# Designing a minibinder against a putative nucleotidyltransferase

Our target was a putative nucleotidyltransferase from Clostridiaceae, with this sequence: MQDYVLNEIKEIAIKYEVEKVVLFGSRARGDHSETSDYDIAIFEKDLSLISKTLLCSDIEEIHTLKKIDVVFVNKDLNDKVMENIKNEGVVIYEQARNQTD

The starting design was a 78-residue minibinder: SRSIDELGQDLVDLLKEVYSQQEAERDVYDILRVALERKRSKEEIMEYIKRNYSPKLKPEYAERFNEAAAELIDLILN

Folding the sequences together gives this model.
Amino acid sequence: MQDYVLNEIKEIAIKYEVEKVVLFGSRARGDHSETSDYDIAIFEKDLSLISKTLLCSDIEEIHTLKKIDVVFVNKDLNDKVMENIKNEGVVIYEQARNQTD
Amino acid sequence: SRSIDELGQDLVDLLKEVYSQQEAERDVYDILRVALERKRSKEEIMEYIKRNYSPKLKPEYAERFNEAAAELIDLILN
Repeated sequence: MQDYVLNEIKEIAIKYEVEKVVLFGSRARGDHSETSDYDIAIFEKDLSLISKTLLCSDIEEIHTLKKIDVVFVNKDLNDKVMENIKNEGVVIYEQARNQTD
Repeated sequence: SRSIDELGQDLVDLLKEVYSQQEAERDVYDILRVALERKRSKEEIMEYIKRNYSPKLKPEYAERFNEAAAELIDLILN
């Protein structure tokens, strides 16, 4: 069965043209329950403060009772959180990268 | 004059005197959301800020926070 919440997050990621979205935490490890939070890391390059606010607002409007915790990956992100993203993260969306001409 | 992004970062930096980067960013997003809804006047938004965020800060930082927030709200509502 597809995960409705993750599908909605992918659509939001496309809307805001973020570079990558990574699921981490218990749902990425597979030791979660049906009521577990979603831990979502967003990799973006140049989103304005307004765009980040609207992105978070769109995520809050997803029709679910489950908590969705969003972090934007930057230099000030807690080292432990960054380690968890790198070690256990599952990429749920990534922009196609054009490396040619 | 200062941009919305610069003023937002000022608010984050001031809140970091009290709590983490993630907590500070979340508060700033919440403040911006209230303003972007355009359901409240500047005065109502500033009262909300002074009730819910400014008391967490030392008086000097609270004054700077309120000043930066007022500028940010002006830019959004205009």

Every structure and binding effect I describe was predicted by a model, so please don't take any of them as experimental findings.

1. The first mutant changed the binder's Gly8 to Phe, Gln21 to His, Tyr29 to Phe and Leu36 to Ile. On the target, Gly8 had grazed Leu49; Gln21 had touched Asp76; Tyr29 had met Leu49, Lys52, Cys56 and Phe72; and Leu36 had covered Thr53 and Leu54. Predicted affinity decreased, so the starting design remained the template, our best design so far. Phe8 settled against target Leu49, but Phe29 lost Cys56, Ile36 lost Leu54, and the binder's Asp5 and Val28 lost hold of Leu49. Crowding there was one possible cause.

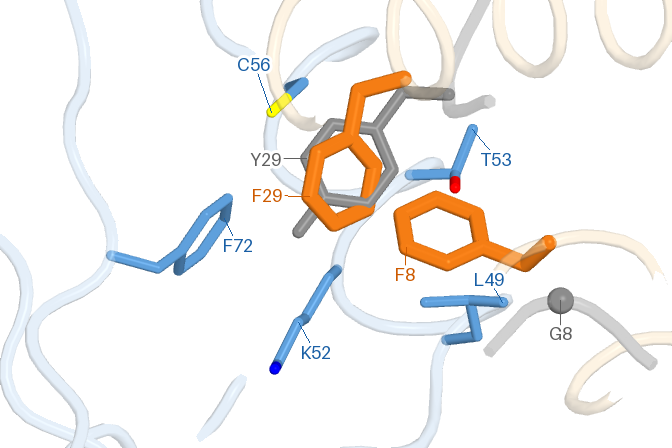
Tyr29 to Phe and Gly8 to Phe near target Leu49, Cys56 and Phe72, with old side chains gray, new ones orange and target residues blue. Each close-up shows one of several predicted models, with close polar atoms joined by dashes; a bond that most other predictions lack is treated as absent in the text.

2. Next, binder Leu32, which lay in helix 2 against target Leu49 and Thr53, went to Phe. Grafting this onto the template greatly loosened its predicted grip. No reliable bound arrangement emerged, suggesting that the ring was too bulky.

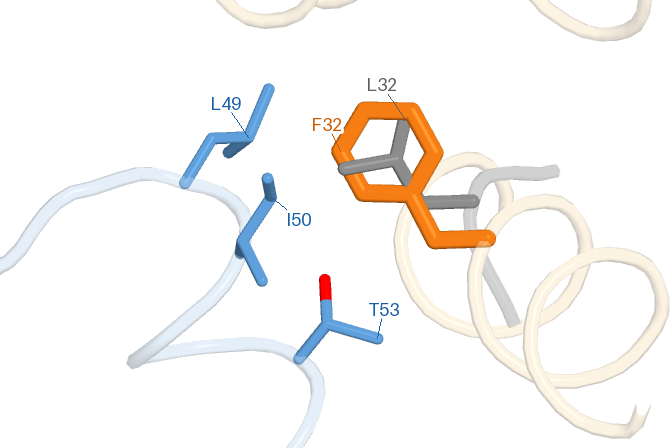
Leu32 to Phe beside target Leu49, Ile50 and Thr53.

3. Against the same target pair came Leu32 to Val. If tested, it was expected to finish ahead of the template, and it took over that role. Val32 kept both contacts, although binder Arg33 and Leu36 eased off target Ser57 and Thr53, respectively. A smaller hydrophobic group probably fitted more comfortably.

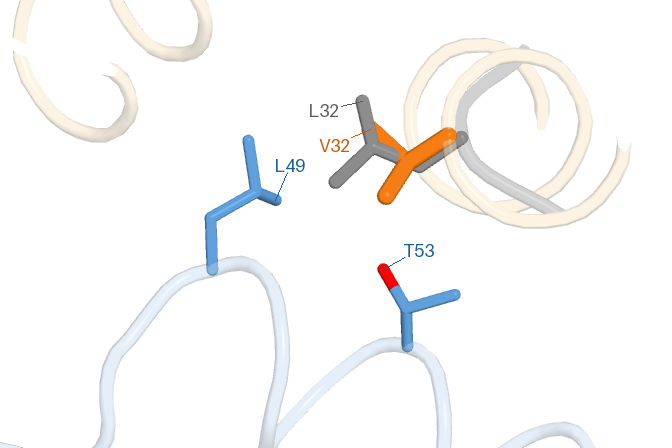
Leu32 to Val beside target Leu49 and Thr53.

4. This mutant paired Asp5 to Asn with Tyr29 to Glu. Asp5, in helix 1, had touched target Ser48 and hydrogen-bonded to the backbone of Leu49, while Tyr29 had rested on target Leu49, Lys52, Cys56 and Phe72. The pair sharply weakened predicted binding. The binder could not be placed confidently, perhaps because a charge had replaced a ring on a largely nonpolar patch.

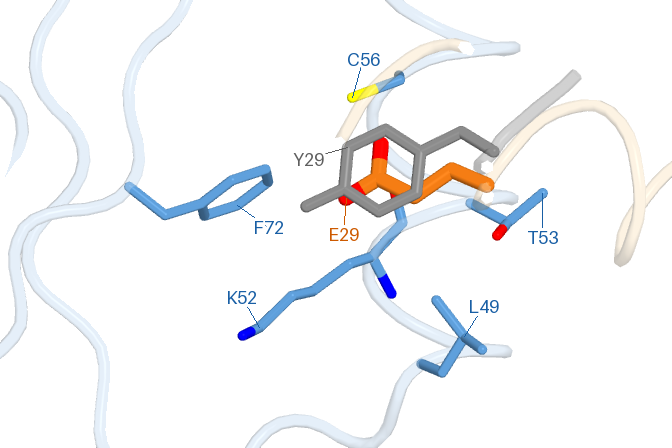
Tyr29 to Glu, overlaid on the template's pose, near target Leu49, Lys52 and Phe72.

5. Tyr29 to Asn altered that same ring, alongside Arg33 to Lys, where arginine had only brushed target Thr53 and Ser57. The thing to know is that the modelled interaction became far weaker. No dependable complex appeared. Losing the ring was again my suspect, though neither mutant isolated it.

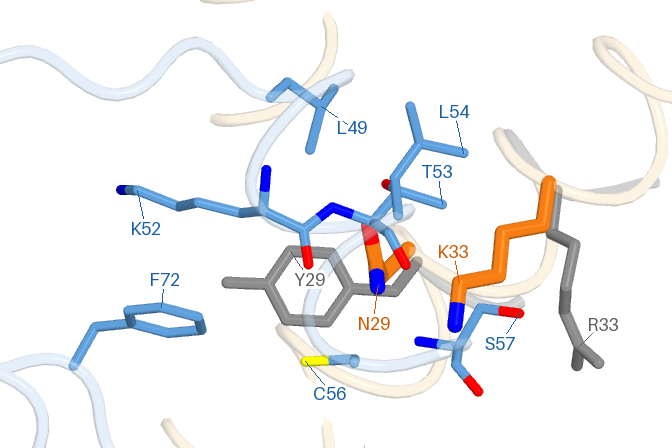
Tyr29 to Asn and Arg33 to Lys, overlaid on the template's pose, near target Thr53, Ser57 and Phe72.

6. Asp5 to Glu lengthened the acid beside target Ser48 and Leu49. Predicted affinity was roughly maintained, and the template kept Asp5. Glu5 preserved the backbone hydrogen bond and added packing against target Leu49, so either acid apparently served.

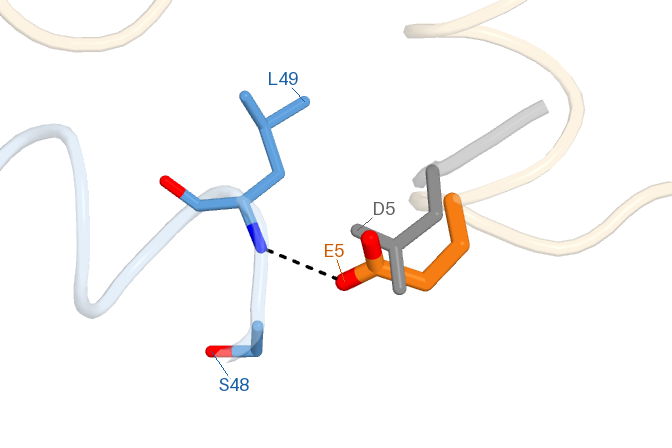
Asp5 to Glu beside target Ser48 and Leu49.

7. Gln22 to Ser and Arg26 to Lys came together in helix 2, facing a target strand where Gln22 had contacted Val71 and Arg26 had skimmed Val70. Adding them tightened the computed grip, and both were carried forward. Ser22 only grazed target Val71, but Lys26 formed a salt bridge with target Asp69, a plausible source of the shared gain.

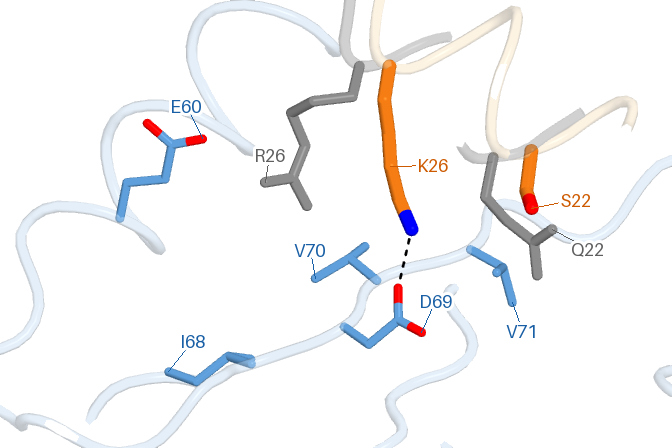
Gln22 to Ser and Arg26 to Lys near target Asp69, Val70 and Val71.

8. Binder Glu25, which had hydrogen-bonded to target Asn74, went to Leu. In a test, this mutant would be expected to trail the template. Leucine's side chain cannot hydrogen-bond and found no lasting contact, suggesting that the polar link mattered.

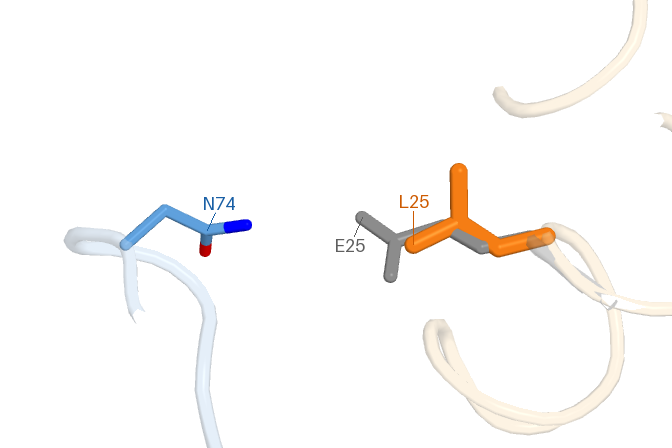
Glu25 to Leu beside target Asn74.

9. Then came Tyr29 to Phe, Arg33 to Lys and Glu63 to Arg. Tyr29 had covered target Leu49, Lys52, Thr53, Cys56 and Phe72; Arg33 had brushed Thr53 and Ser57; and Glu63, in helix 4, had no stable target partner. The trio strengthened predicted binding and entered the template. Phe29 kept the ring's contacts, and Arg63 remained unengaged. Lys33 met target Ser57 and formed a salt bridge with target Glu60, while binder Lys16 gained one with target Asp76. Those charge pairs probably helped, and the tyrosine hydroxyl seemed dispensable.

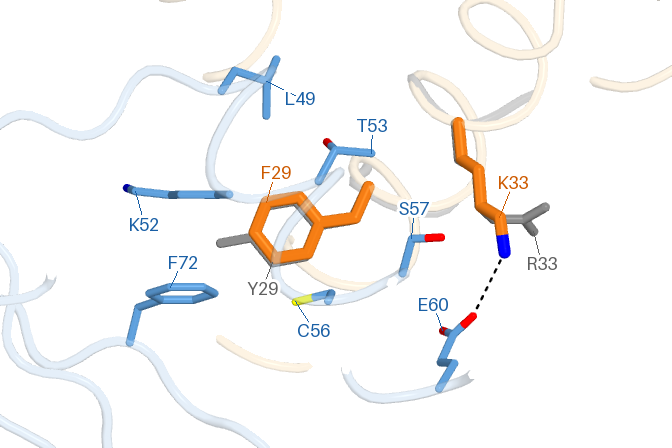
Tyr29 to Phe and Arg33 to Lys near target Ser57, Glu60 and Phe72.

10. Ser22, by now resting on target Val71, went back to Gln, and the binder's Leu77, outside the interface, went to Arg. The point here is that the predicted interaction weakened. Gln22 reached the target's Val71 and Leu77, but binder Ile4 lost target Leu49. These contacts did not settle which replacement was responsible.

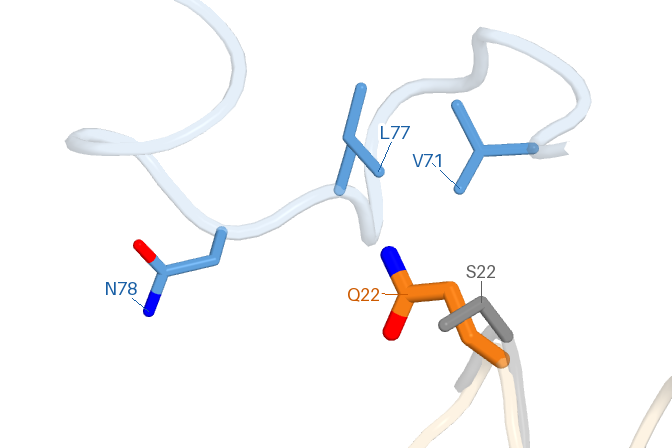
Ser22 to Gln near target Val71, Leu77 and Asn78.

11. This mutant combined Gln21 to Asp, Glu25 to Gln, Val28 to Pro and Asp30 to Glu. The first three had contacted target Asp76, Asn74 and Leu49, respectively, and Asp30 had sat near the like-charged target Glu60. Computed affinity fell steeply, and no trustworthy pose was found. Proline may have disrupted helix 2, and Asp21 may have repelled target Asp76.

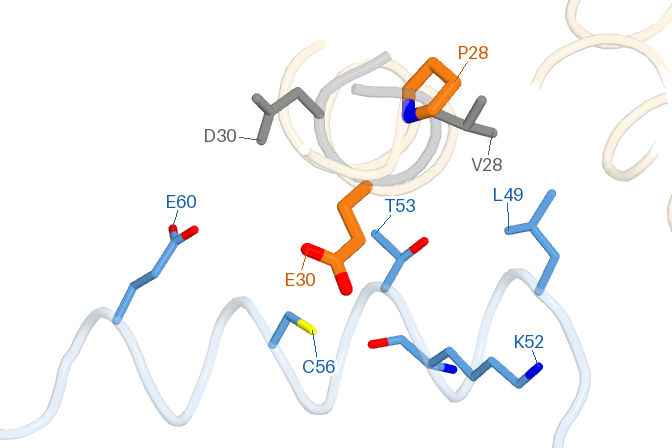
Asp30 to Glu and Val28 to Pro, overlaid on the template's pose, near target Leu49 and Glu60.

12. Next were Asp30 to Arg, Ala35 to Ile, Arg38 to Gly in a loop, and Glu71 to Arg in helix 4. Asp30 had been near target Glu60, while the others made no persistent target contact. Grafting them on improved the predicted grip, giving a new template. None of the new residues held the target steadily. Relief of charge repulsion was a reasonable explanation, though no mutant tested it alone.

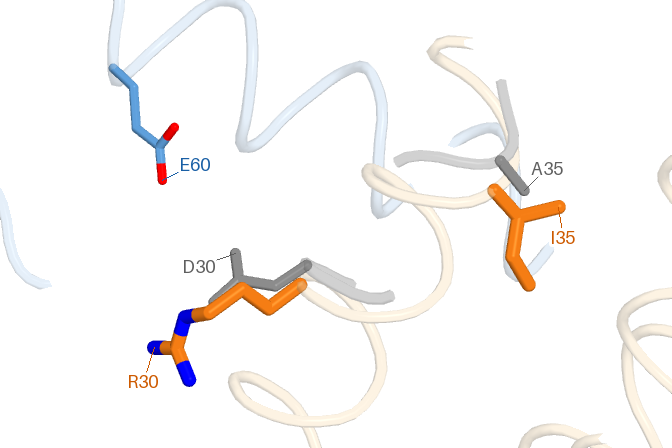
Asp30 to Arg and Ala35 to Ile, with target Glu60.

13. Ile4 to Tyr, Val28 to Tyr and Val32 to Asn changed three binder residues around target Leu49. Ile4 had also touched target Ile50, and Val32 target Thr53. If tested, this mutant was expected to land far behind the template. Its placement was uncertain; large rings and a polar amide probably spoiled a snug hydrophobic cluster.

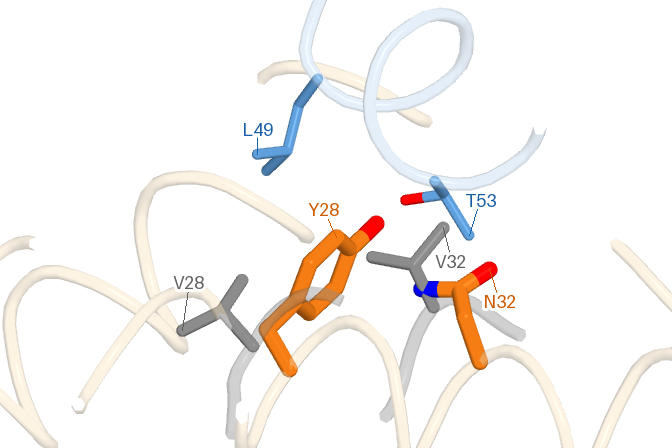
Val32 to Asn and Val28 to Tyr beside target Leu49 and Thr53.

14. Helix 2 then received Glu25 to Asp, Val28 to Pro, Lys33 to Ala and Leu36 to Met. On the target, Glu25 had engaged Asn74, Val28 had met Leu49, Lys33 had held Ser57 and Glu60, and Leu36 had skimmed Ile50, Thr53 and Leu54. The replacements severely weakened modelled binding, leaving no convincing complex. Proline was again a suspect, as was removing the salt bridge.

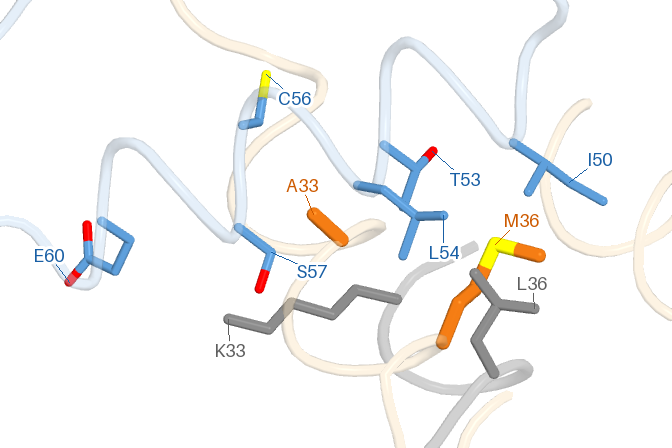
Lys33 to Ala and Leu36 to Met near target Thr53, Ser57 and Glu60.

15. Ser22 to Asp came with Leu72 to Phe. The serine had leaned on target Val71, and the leucine, in helix 4, had just reached target Leu49. What matters is that the computed interaction weakened. Asp22 kept its contact, and binder Phe72 and Leu36 packed against target Leu49 and Ile50, respectively, but binder Ile4 lost Leu49. Crowding, or an acid facing a nonpolar side chain, may have outweighed the added packing.

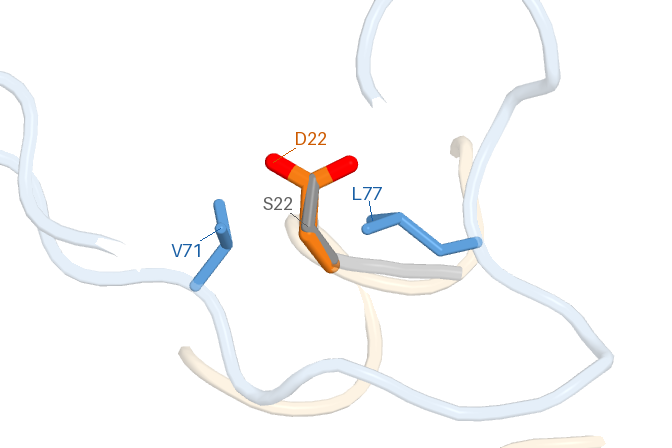
Ser22 to Asp near target Val71 and Leu77.

16. Gln21 to Arg accompanied Val32 to Leu. The glutamine had touched target Asp76, and the valine target Leu49 and Thr53. Predicted affinity decreased greatly. Both positions kept their partners, yet binder Ile4, Ser22 and Glu25 lost target Leu49, Val71 and Asn74, respectively. The larger leucine may have shifted the binder, though Arg21 could have contributed.

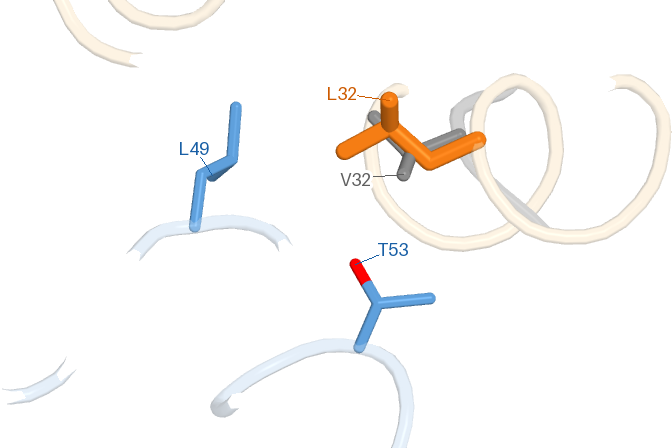
Val32 to Leu beside target Leu49 and Thr53.

The best design overall was mutant 12, predicted to bind far better than the start: SRSIDELGQDLVDLLKEVYSQSEAEKDVFRIVKVILEGKRSKEEIMEYIKRNYSPKLKPEYARRFNEAAARLIDLILN

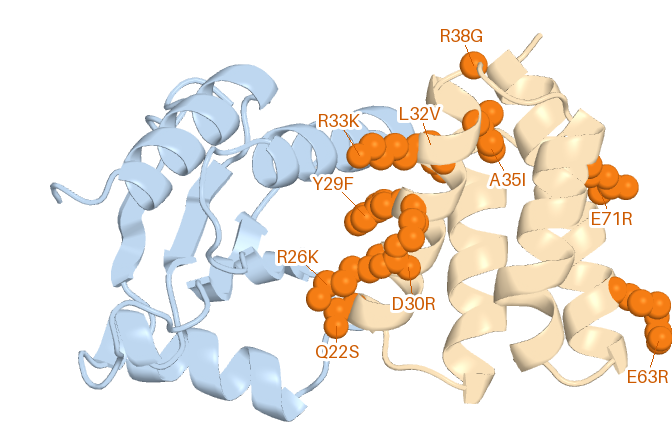
The final complex, with the target pale blue, the binder pale orange and side chains that differ from the start as orange spheres.

So what did this target want? The predictions favored compact hydrophobic side chains around target Leu49, supplied by binder Ile4, Val28 and Val32, with valine preferred over leucine and especially phenylalanine at 32. Beside them they favored an aromatic ring at binder position 29, spanning target Leu49, Lys52, Thr53, Cys56 and Phe72.

Around that core, they favored polar partners: an acid at binder position 5 for the backbone of target Leu49, Glu25 for target Asn74, and lysines at 16, 26 and 33 for target Asp76, Asp69 and Glu60, respectively. The best design also had neutral Gln21 and small Ser22 against target Asp76 and Val71.

They argued against bulk at binder position 32 and losing the hydrogen bond at 25. More tentatively, since these replacements came in groups, they disfavored proline in helix 2, an acid at 30, an acid or amide at 29, and extra rings around target Leu49.